The target is an enoyl-CoA hydratase/isomerase family protein from Pseudomonadota, possibly a single domain of it, and the binder is an antibody Fv. All structures and binding outcomes here are computed; none has been measured.

Target sequence: MSYRHLILDIDRSRHVATITLNKPERLNAIDQQDKTDIVDVLQTVQNDDDVWAIIWTGAGRGFCSGADLQGPVPHTTDESLNALLDEDTWVSHQGAALYAIDKPMIAAVNGVAAGAGFSLALCCDLRVGTSHSRFVTVFAERSLPPEGGMSFLLARIVGLSRAMDLCLTSRRVEADEAFRIGLLDRLVPEVN

Starting design: VH: EVQLVESGGGLVKPGGSLRLSCAASGFTLRGRVMSWVRQTPEKRLEWVATIRQRGNLKYFPDSVQGRFTISRDNAKNSLYLQMNSLRAEDTAVYYCARLILNIPTLIMDSWGQGTTVTVSS VL: DIVMTQTPLSLSVTPGQPASISCKSSQSLVRYAGYNFLNWYLQKPGQSPQLLIYLASNRFSGVPDRFSGSGSGTDFTLKISRVEAEDVGVYYCLQNLQYPQTFGGGTKVEIK

Predicted structure:
Amino acid sequence: MSYRHLILDIDRSRHVATITLNKPERLNAIDQQDKTDIVDVLQTVQNDDDVWAIIWTGAGRGFCSGADLQGPVPHTTDESLNALLDEDTWVSHQGAALYAIDKPMIAAVNGVAAGAGFSLALCCDLRVGTSHSRFVTVFAERSLPPEGGMSFLLARIVGLSRAMDLCLTSRRVEADEAFRIGLLDRLVPEVN
Amino acid sequence: EVQLVESGGGLVKPGGSLRLSCAASGFTLRGRVMSWVRQTPEKRLEWVATIRQRGNLKYFPDSVQGRFTISRDNAKNSLYLQMNSLRAEDTAVYYCARLILNIPTLIMDSWGQGTTVTVSS
Amino acid sequence: DIVMTQTPLSLSVTPGQPASISCKSSQSLVRYAGYNFLNWYLQKPGQSPQLLIYLASNRFSGVPDRFSGSGSGTDFTLKISRVEAEDVGVYYCLQNLQYPQTFGGGTKVEIK
């Protein structure tokens, strides 16, 4: 498969697919074509019998900084700016896709995970990071959807009180705190 | 070619137990969502179990919860349904089905031929 | 539980004529900004069920274009534009929005 801003690498001997977000100059921010490519790569790996586990990571210094709003906006779209920025729309569509995957997913959080990037990491079963890992919520919405929005997934991982703190304050969580509160399952040494 | 072959059906008295098997070929069971669906004598279809590898999650309707268990053996490429405390209303043809991802949904794209379970005095 | 109601219970159709099957759900099947979680299956005589339509309107691979699905929310329709002899069997709708997944009661289609 050839993608504009994704790299799919399947190690068929180890049965592991690695999906790398590859727009490092934009901290791997996701535009509309990237969302389409994410759907396609997820179908590909779920339906490939040689893939038993999936690793997500980012190229360069970041994991995924969220939505890329500098991409082209079609002149004929009726979507409001608020709809284009709505992380709940992203979580609803891509969250259903990530939930439908029935193979273990590990986020190798090599740097910043913000907005949609944070949501992607939360949809994985495990998160592994380095001292450069950091997490940032950028939600405009304050309510938690009952069927599994980002705040619901976050509460399952770190507990309701910490999830509410992060969602309401939109504060940055650095790697050591992320490991301490259970947001990172492993903290590994950086390799030069 | 994808094939699913159920076996283990038969006649059993109320309160008895049976273990159904589903042998898969043409695909690898590992990493696939699998379900059991039964068809009653009245030709009604009823979902009875789903197993997901991710999170080791198993789902059942209330009608069989606590009586049926679902399992898989990835090395043997086989799916199992253990049915305990059987009742007359469990009489049906039991199908296993593979689910494939067509985002955002999972669909049952392949079904076995079925195995008949009869629960009768 | 979501109750699925199919009508009619049976159809007797002259070959080449259209057929229409209704499926109604007790709750909306819409989620994730417009997806309808409704599927249609056909069980031909002596066979196991086979998928025809998913997400209310998408034909599964290999399904002839004479089959079409439509509807949204709680009201769904399967249409066969020209019924052929191979279309005989029992048609089922299925909601897979939430557990327990539930089927309609079935619609038997026969040739006159």

Binder residues carry the prefix H: (heavy chain) or L: (light chain), and target residues carry none. Numbering runs sequentially along each chain.

The heavy chain makes most of the starting interface. In CDR-H1, H:Thr28 and H:Arg32 meet Asp49, and H:Arg30 lies against Trp52. CDR-H2 faces more acidic residues, with salt bridges from H:Arg52 to Asp102 and from H:Arg54 to Asp125. CDR-H3 rests on two helices, setting H:Leu101, H:Ile103 and H:Leu106 against a surface formed by Val39, Gln43, Gln46, Ala97 and Ala100. CDR-L1 adds contacts around Ser92, His93, Ala96 and Glu147.

## Lysine at H:52

Engineered into the starting design, H:R52K is predicted to loosen binding. H:Arg52 pairs with Asp102 and hydrogen-bonds to the backbone of Tyr99 and Ile101, whereas the lysine variant has no reliable pose. Lysine keeps the charge, so the reach and multiple donors of arginine's guanidinium group may be what matters.

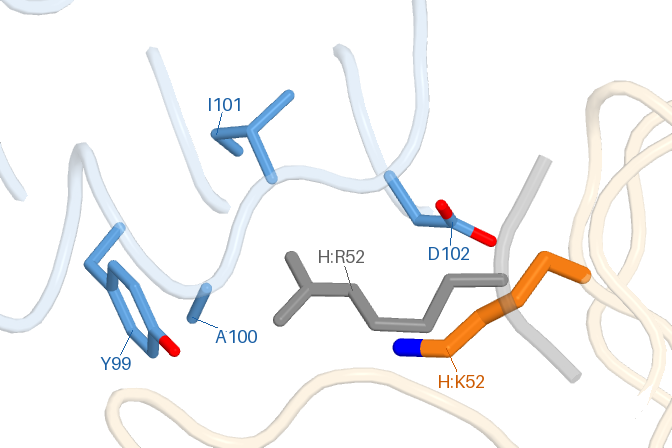
H:R52K near Tyr99, Ile101 and Asp102, with the old side chain gray, the new one orange and target residues blue. Each close-up shows one of several predicted models, with close polar atoms joined by dashes; only those that persist from model to model count as bonds in the text.

## Tyrosine at H:27, leucine at H:54

As a result of H:F27Y and H:R54L, predicted affinity decreases, and the model cannot place the variant with confidence. H:Phe27 only grazes Asp49, while H:Arg54 bridges to Asp125 and bonds to the backbone of Leu98, Ile101 and Cys123. Leucine can do neither, making it the likelier cause, though the swaps are not separated.

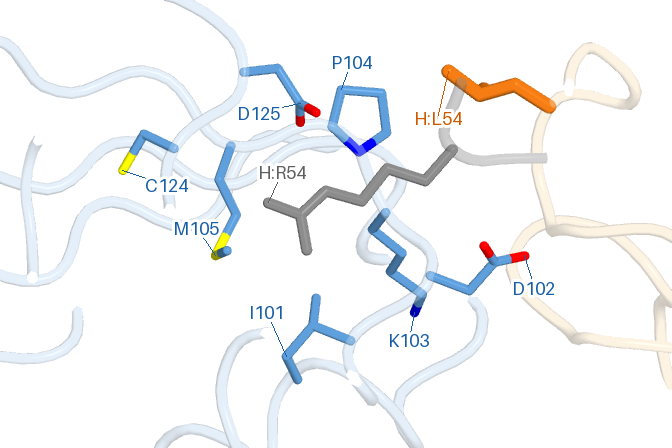
H:R54L near Asp102 and Asp125, with the variant laid onto the earlier pose.

## Histidine at H:54, lysine at L:31

Introduced together, H:R54H and L:R31K are a predicted setback for binding. Again no dependable pose emerges. Histidine is shorter than arginine and mostly uncharged, so it probably cannot sustain the salt bridge to Asp125. A change in how L:31 lies against Glu147 could also contribute.

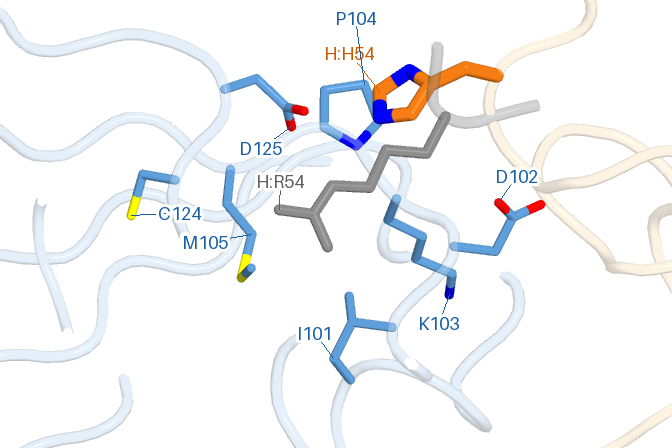
H:R54H near Asp102 and Asp125, overlaid on the earlier pose.

## Lysine at H:30

As far as modelled binding goes, H:R30K is detrimental. H:Arg30 rests against Trp52, and the variant's placement is uncertain. A flat guanidinium group can stack on an indole ring in a way that lysine's amine cannot, which may explain the preference.

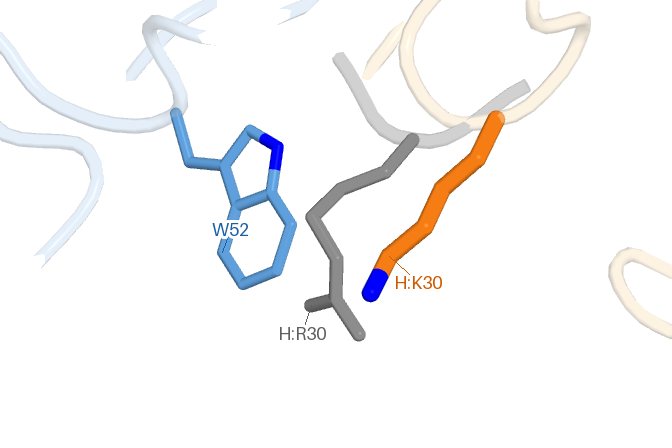
H:R30K beside Trp52.

## Leucine at H:52

Judged against the starting design, the H:R52L variant's predicted hold is looser. Leucine offers neither a charge for Asp102 nor side-chain donors for the nearby backbone, and no convincing pose results. Together with the lysine result, this suggests that the position needs arginine's shape as well as its charge.

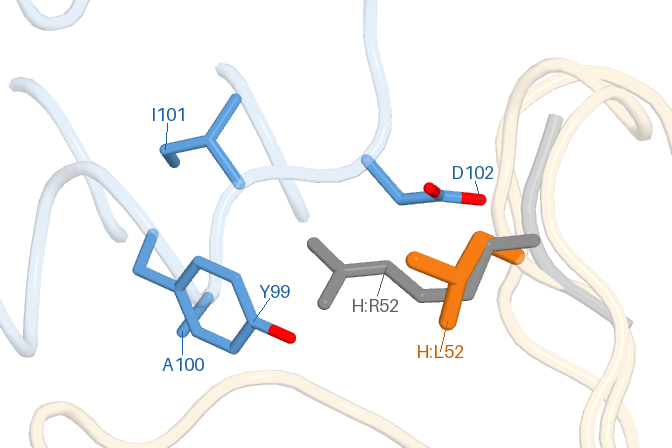
H:R52L near Tyr99, Ile101 and Asp102, superposed on the earlier pose.

## Tyrosine at H:106

With H:L106Y, a large amount of predicted affinity is gained. Leucine touches only Ala100, while tyrosine lies against both Gln46 and Ala100 and hydrogen-bonds to the Ala100 backbone. H:Ile103 also reaches Leu42. A larger ring with a polar anchor seems to outweigh the hydrogen bonds lost from H:Gly31 to Gln46, H:Arg32 to Asn47 and H:Arg52 to Tyr99. This variant becomes the best design so far.

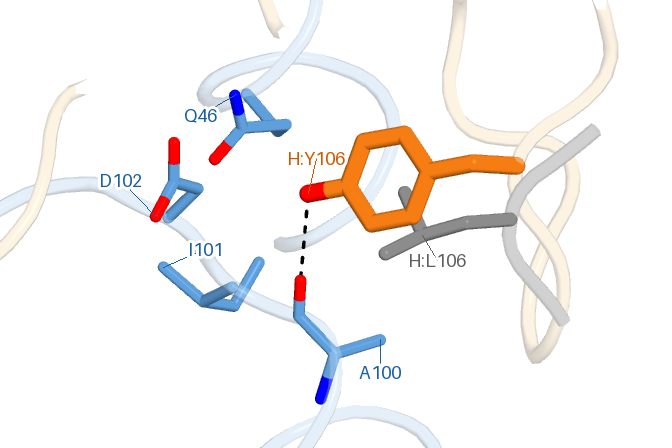
H:L106Y beside Gln46 and Ala100.

## Arginine at H:53, phenylalanine at H:106

Engineered into the best design so far, H:Q53R and H:Y106F loosen modelled binding. H:Arg53 keeps the main-chain bond to Asp102 and adds contact with Pro104. H:Phe106 sits against Gln46 and Asp102, but has no hydroxyl to bond to the Ala100 backbone. That loss is a plausible cause, although the arginine may share responsibility.

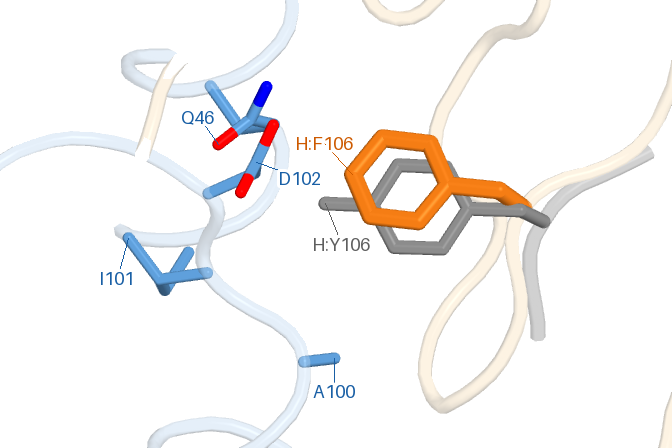
H:Y106F near Gln46, Ala100 and Asp102.

## Asparagine at H:27

After H:F27N, predicted affinity holds about level. Phenylalanine merely brushes Asp49, and asparagine lies against Trp52 instead. Hydrogen bonds return from H:Gly31 to Gln46 and from H:Arg54 to Leu98, while H:Thr28 loses its bond to Asp49 and H:Ile103 leaves Leu42. These changes appear to cancel, and the swap is not kept.

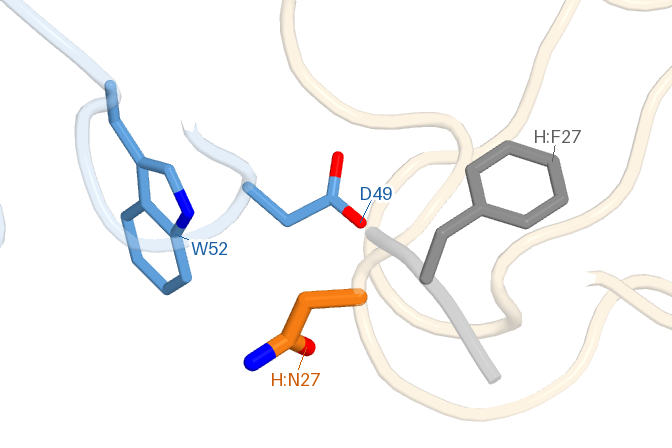
H:F27N near Asp49 and Trp52, with the old binder laid onto the new pose.

## Phenylalanine at L:32

Introduced into this binder, L:Y32F is an essentially neutral change for computed binding. Tyrosine contacts Val91 and Ala96, whereas phenylalanine contacts Ala96 and Tyr99, and L:Arg31 also reaches Tyr99. The ring seems to do the work on this largely nonpolar patch, with little need for the hydroxyl. The design retains tyrosine.

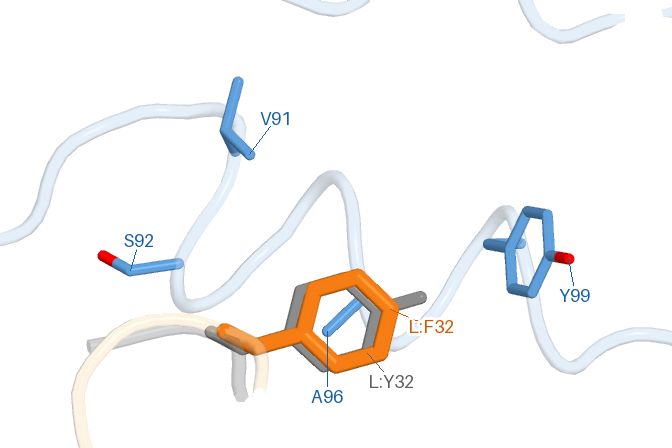
L:Y32F among Val91, Ser92, Ala96 and Tyr99.

## Lysine at H:54, serine at L:35

For predicted binding, the pair H:R54K and L:Y35S is roughly neutral. Lysine preserves the salt bridge to Asp125 and the hydrogen bonds to Ile101 and Asp102. Serine gives up the bond from L:Tyr35 to His93 and finds no steady partner, while H:Gly31 regains Gln46. Set beside the leucine and histidine variants, this suggests that H:54 needs a long, positive side chain, although all were tested with a second swap. Neither swap is carried forward.

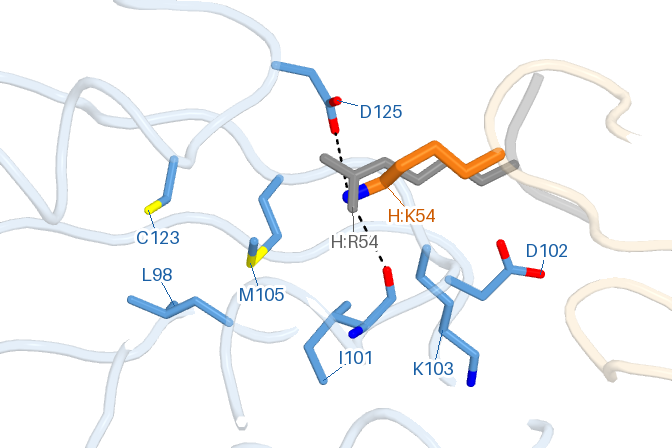
H:R54K near Ile101, Asp102 and Asp125.

## Arginine at H:103, leucine at H:106

Judged against the best design so far, the variant with H:I103R and H:Y106L has a far looser predicted hold. It yields no trustworthy pose. H:Ile103 sits among Val39, Leu42, Gln43 and Ala97, a mostly nonpolar site that probably suits a long, charged residue poorly. Reverting H:106 also removes the earlier gain, so the arginine's own cost is unknown.

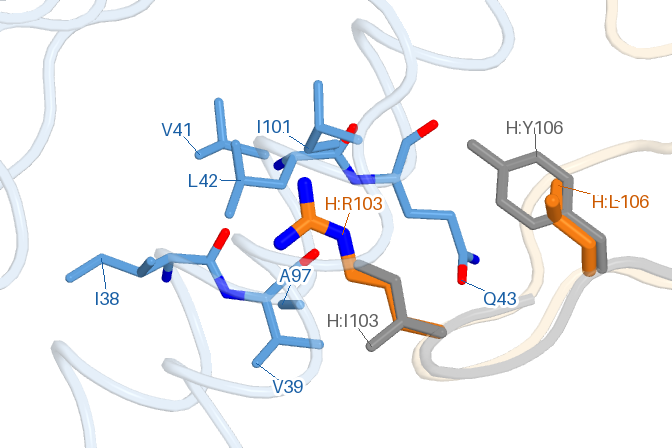
H:I103R and H:Y106L laid onto the earlier pose, with Val39, Leu42, Gln43 and Ala97 drawn.

## Serine at H:31

As a result of H:G31S, predicted affinity is gained. Glycine only skims Gln46 and Lys103, while serine hydrogen-bonds to the backbone of Asp49. A small polar side chain appears to fit beside this loop, and may also steady CDR-H1. The swap joins H:L106Y in the best design so far.

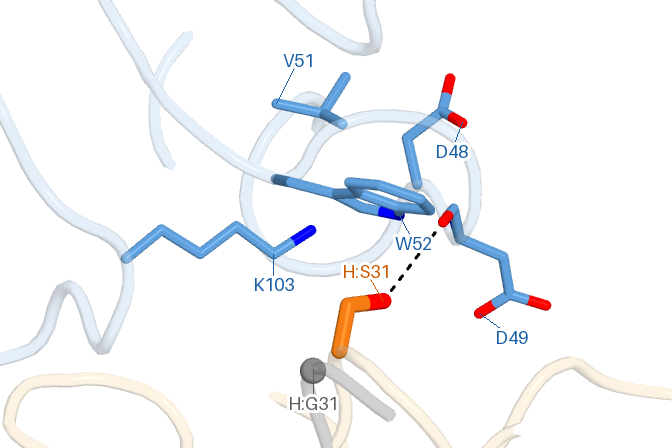
H:G31S near Asp48, Asp49, Val51, Trp52 and Lys103.

## Tryptophan at H:53, valine at H:103

Engineered in together, H:Q53W and H:I103V are predicted to tighten binding. Tryptophan keeps glutamine's hydrogen bonds to Trp52 and Asp102 and its contact with Lys103, and adds packing against Trp52. Valine loses Leu42 but keeps Val39, Gln43 and Ala97. In the light chain, L:Tyr32 gains Tyr99 and L:Tyr35 gains Ser92.

The added aromatic surface could explain the gain, as could a better seating of the smaller valine. Neither is tested alone, and both are carried forward.

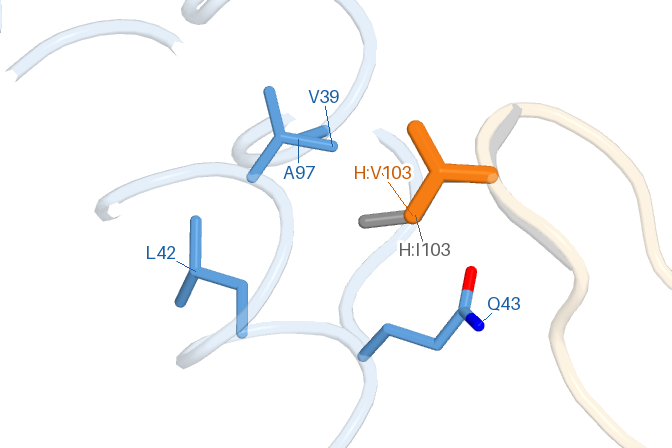
H:I103V near Val39, Leu42, Gln43 and Ala97.

## Phenylalanine at H:101, alanine at H:104

As a result of H:L101F and H:P104A, computed affinity decreases. Leucine lies against Gln46, and phenylalanine extends this to Leu42, Gln43, Ala97, Ala100 and Ile101, keeping the main-chain bond to Asn47. H:Ala104 touches Ala96 as proline does, and L:Tyr35 gains Ala96. However, H:Val103 no longer packs against Val39, Gln43 or Ala97. The ring may displace it, or the loop may slacken without proline.

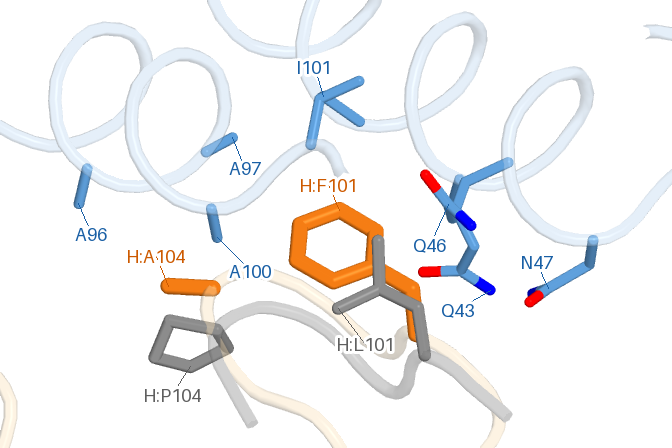
H:L101F and H:P104A near Gln43, Gln46, Ala96, Ala97 and Ala100.

## Valine at H:106

Introduced into the best design so far, H:Y106V is a major setback for predicted binding. By this stage H:Tyr106 hydrogen-bonds to Gln46 and to the backbone of Ala100 and Asp102, besides packing against Gln46 and Ala100. The valine variant has no credible pose, probably because a short, nonpolar side chain can neither fill the space nor supply those bonds.

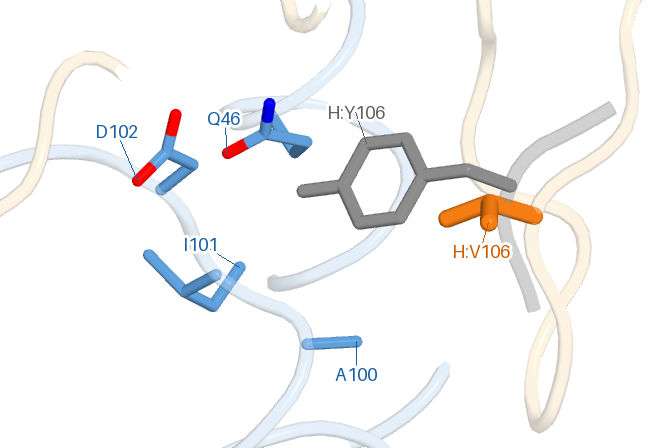
H:Y106V near Gln46, Ala100 and Asp102.

## Glycine at H:31, leucine at H:106

As far as modelled binding goes, H:S31G with H:Y106L is strongly detrimental. Leucine keeps only the contact with Ala100. H:Ser31 now touches the Asp49 loop just lightly, and glycine in its place bonds to Gln46 through the main chain. The pose shifts: H:Thr28 leaves Asp49, and H:Trp53 loses its bond to Trp52 while gaining Pro104. H:Arg52 recovers bonds to Tyr99 and Ile101, apparently too little compensation. Both swaps undo earlier gains, and the larger of those came from tyrosine.

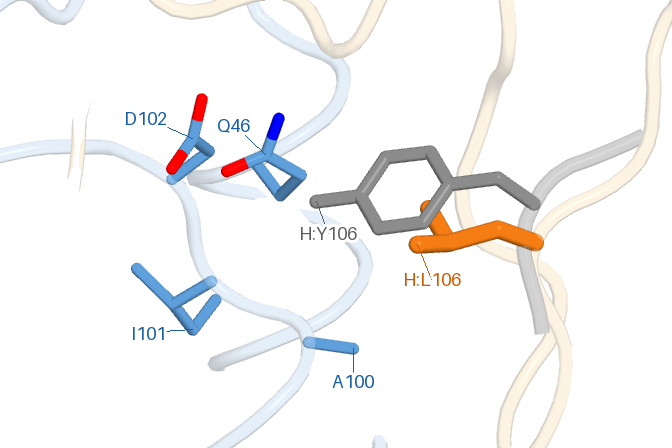
H:Y106L near Gln46, Ala100 and Asp102.

## Tryptophan at H:101

Judged against the best design so far, the H:L101W variant's predicted hold is much looser. Leucine fits against Gln46 with its main chain bonded to Asn47, while tryptophan leaves the model without a settled pose. The indole is probably too bulky for the space between the helices, in line with the phenylalanine variant.

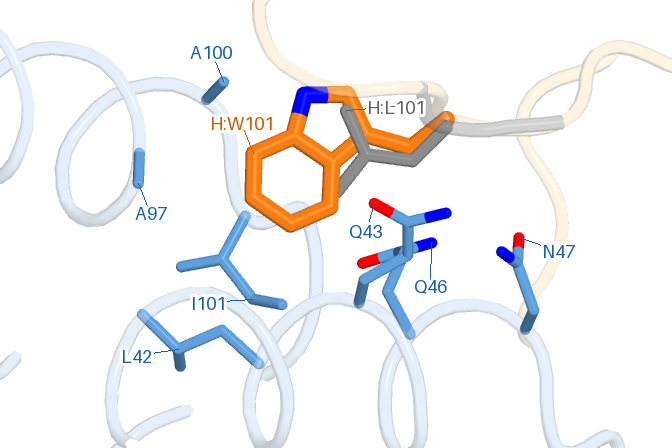
H:L101W near Gln43, Gln46, Asn47 and Ala100.

## The resulting design

The best design overall carries H:G31S, H:Q53W, H:I103V and H:L106Y, with the light chain unchanged. It is predicted to bind far better than the start, and its interface is modelled with confidence.

Final design: VH: EVQLVESGGGLVKPGGSLRLSCAASGFTLRSRVMSWVRQTPEKRLEWVATIRWRGNLKYFPDSVQGRFTISRDNAKNSLYLQMNSLRAEDTAVYYCARLILNVPTYIMDSWGQGTTVTVSS VL: DIVMTQTPLSLSVTPGQPASISCKSSQSLVRYAGYNFLNWYLQKPGQSPQLLIYLASNRFSGVPDRFSGSGSGTDFTLKISRVEAEDVGVYYCLQNLQYPQTFGGGTKVEIK

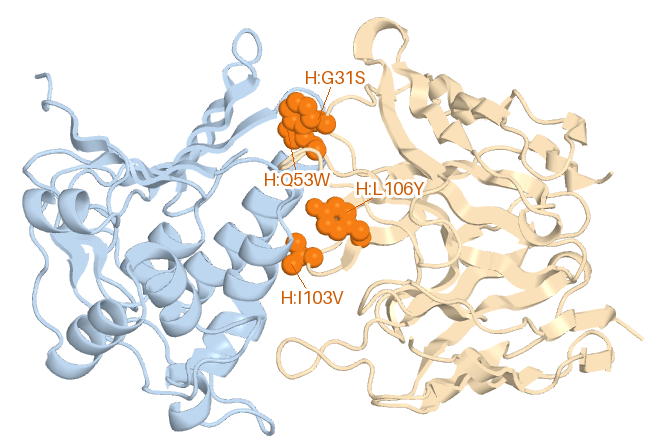
The final complex, with the target pale blue, the binder pale orange and side chains that differ from the start as orange spheres.

## What this target wants

The predictions most clearly favor tyrosine at H:106, with its ring against Gln46 and Ala100 and its hydroxyl available to the target's backbone. Around it, they favor moderate aliphatic residues on the helices: leucine at H:101 and valine or isoleucine at H:103.

The acidic residues are met by positive side chains. Arginine is preferred at H:52 for Asp102, and arginine or apparently lysine serves at H:54 for Asp125. H:Arg32 pairs with Asp49, though it was never varied. Near Trp52 and the Asp49 loop, the models favor arginine at H:30 and serine at H:31, with tryptophan at H:53 supported only alongside H:Val103. H:27 accepts asparagine and L:32 accepts phenylalanine with little predicted effect.

The predictions argue against aliphatic residues at H:106, tryptophan at H:101, lysine at H:30, and lysine or leucine at H:52. With less certainty, because the swaps came in pairs, they also discourage phenylalanine at H:101 or H:106, arginine at H:103, and short or uncharged residues at H:54.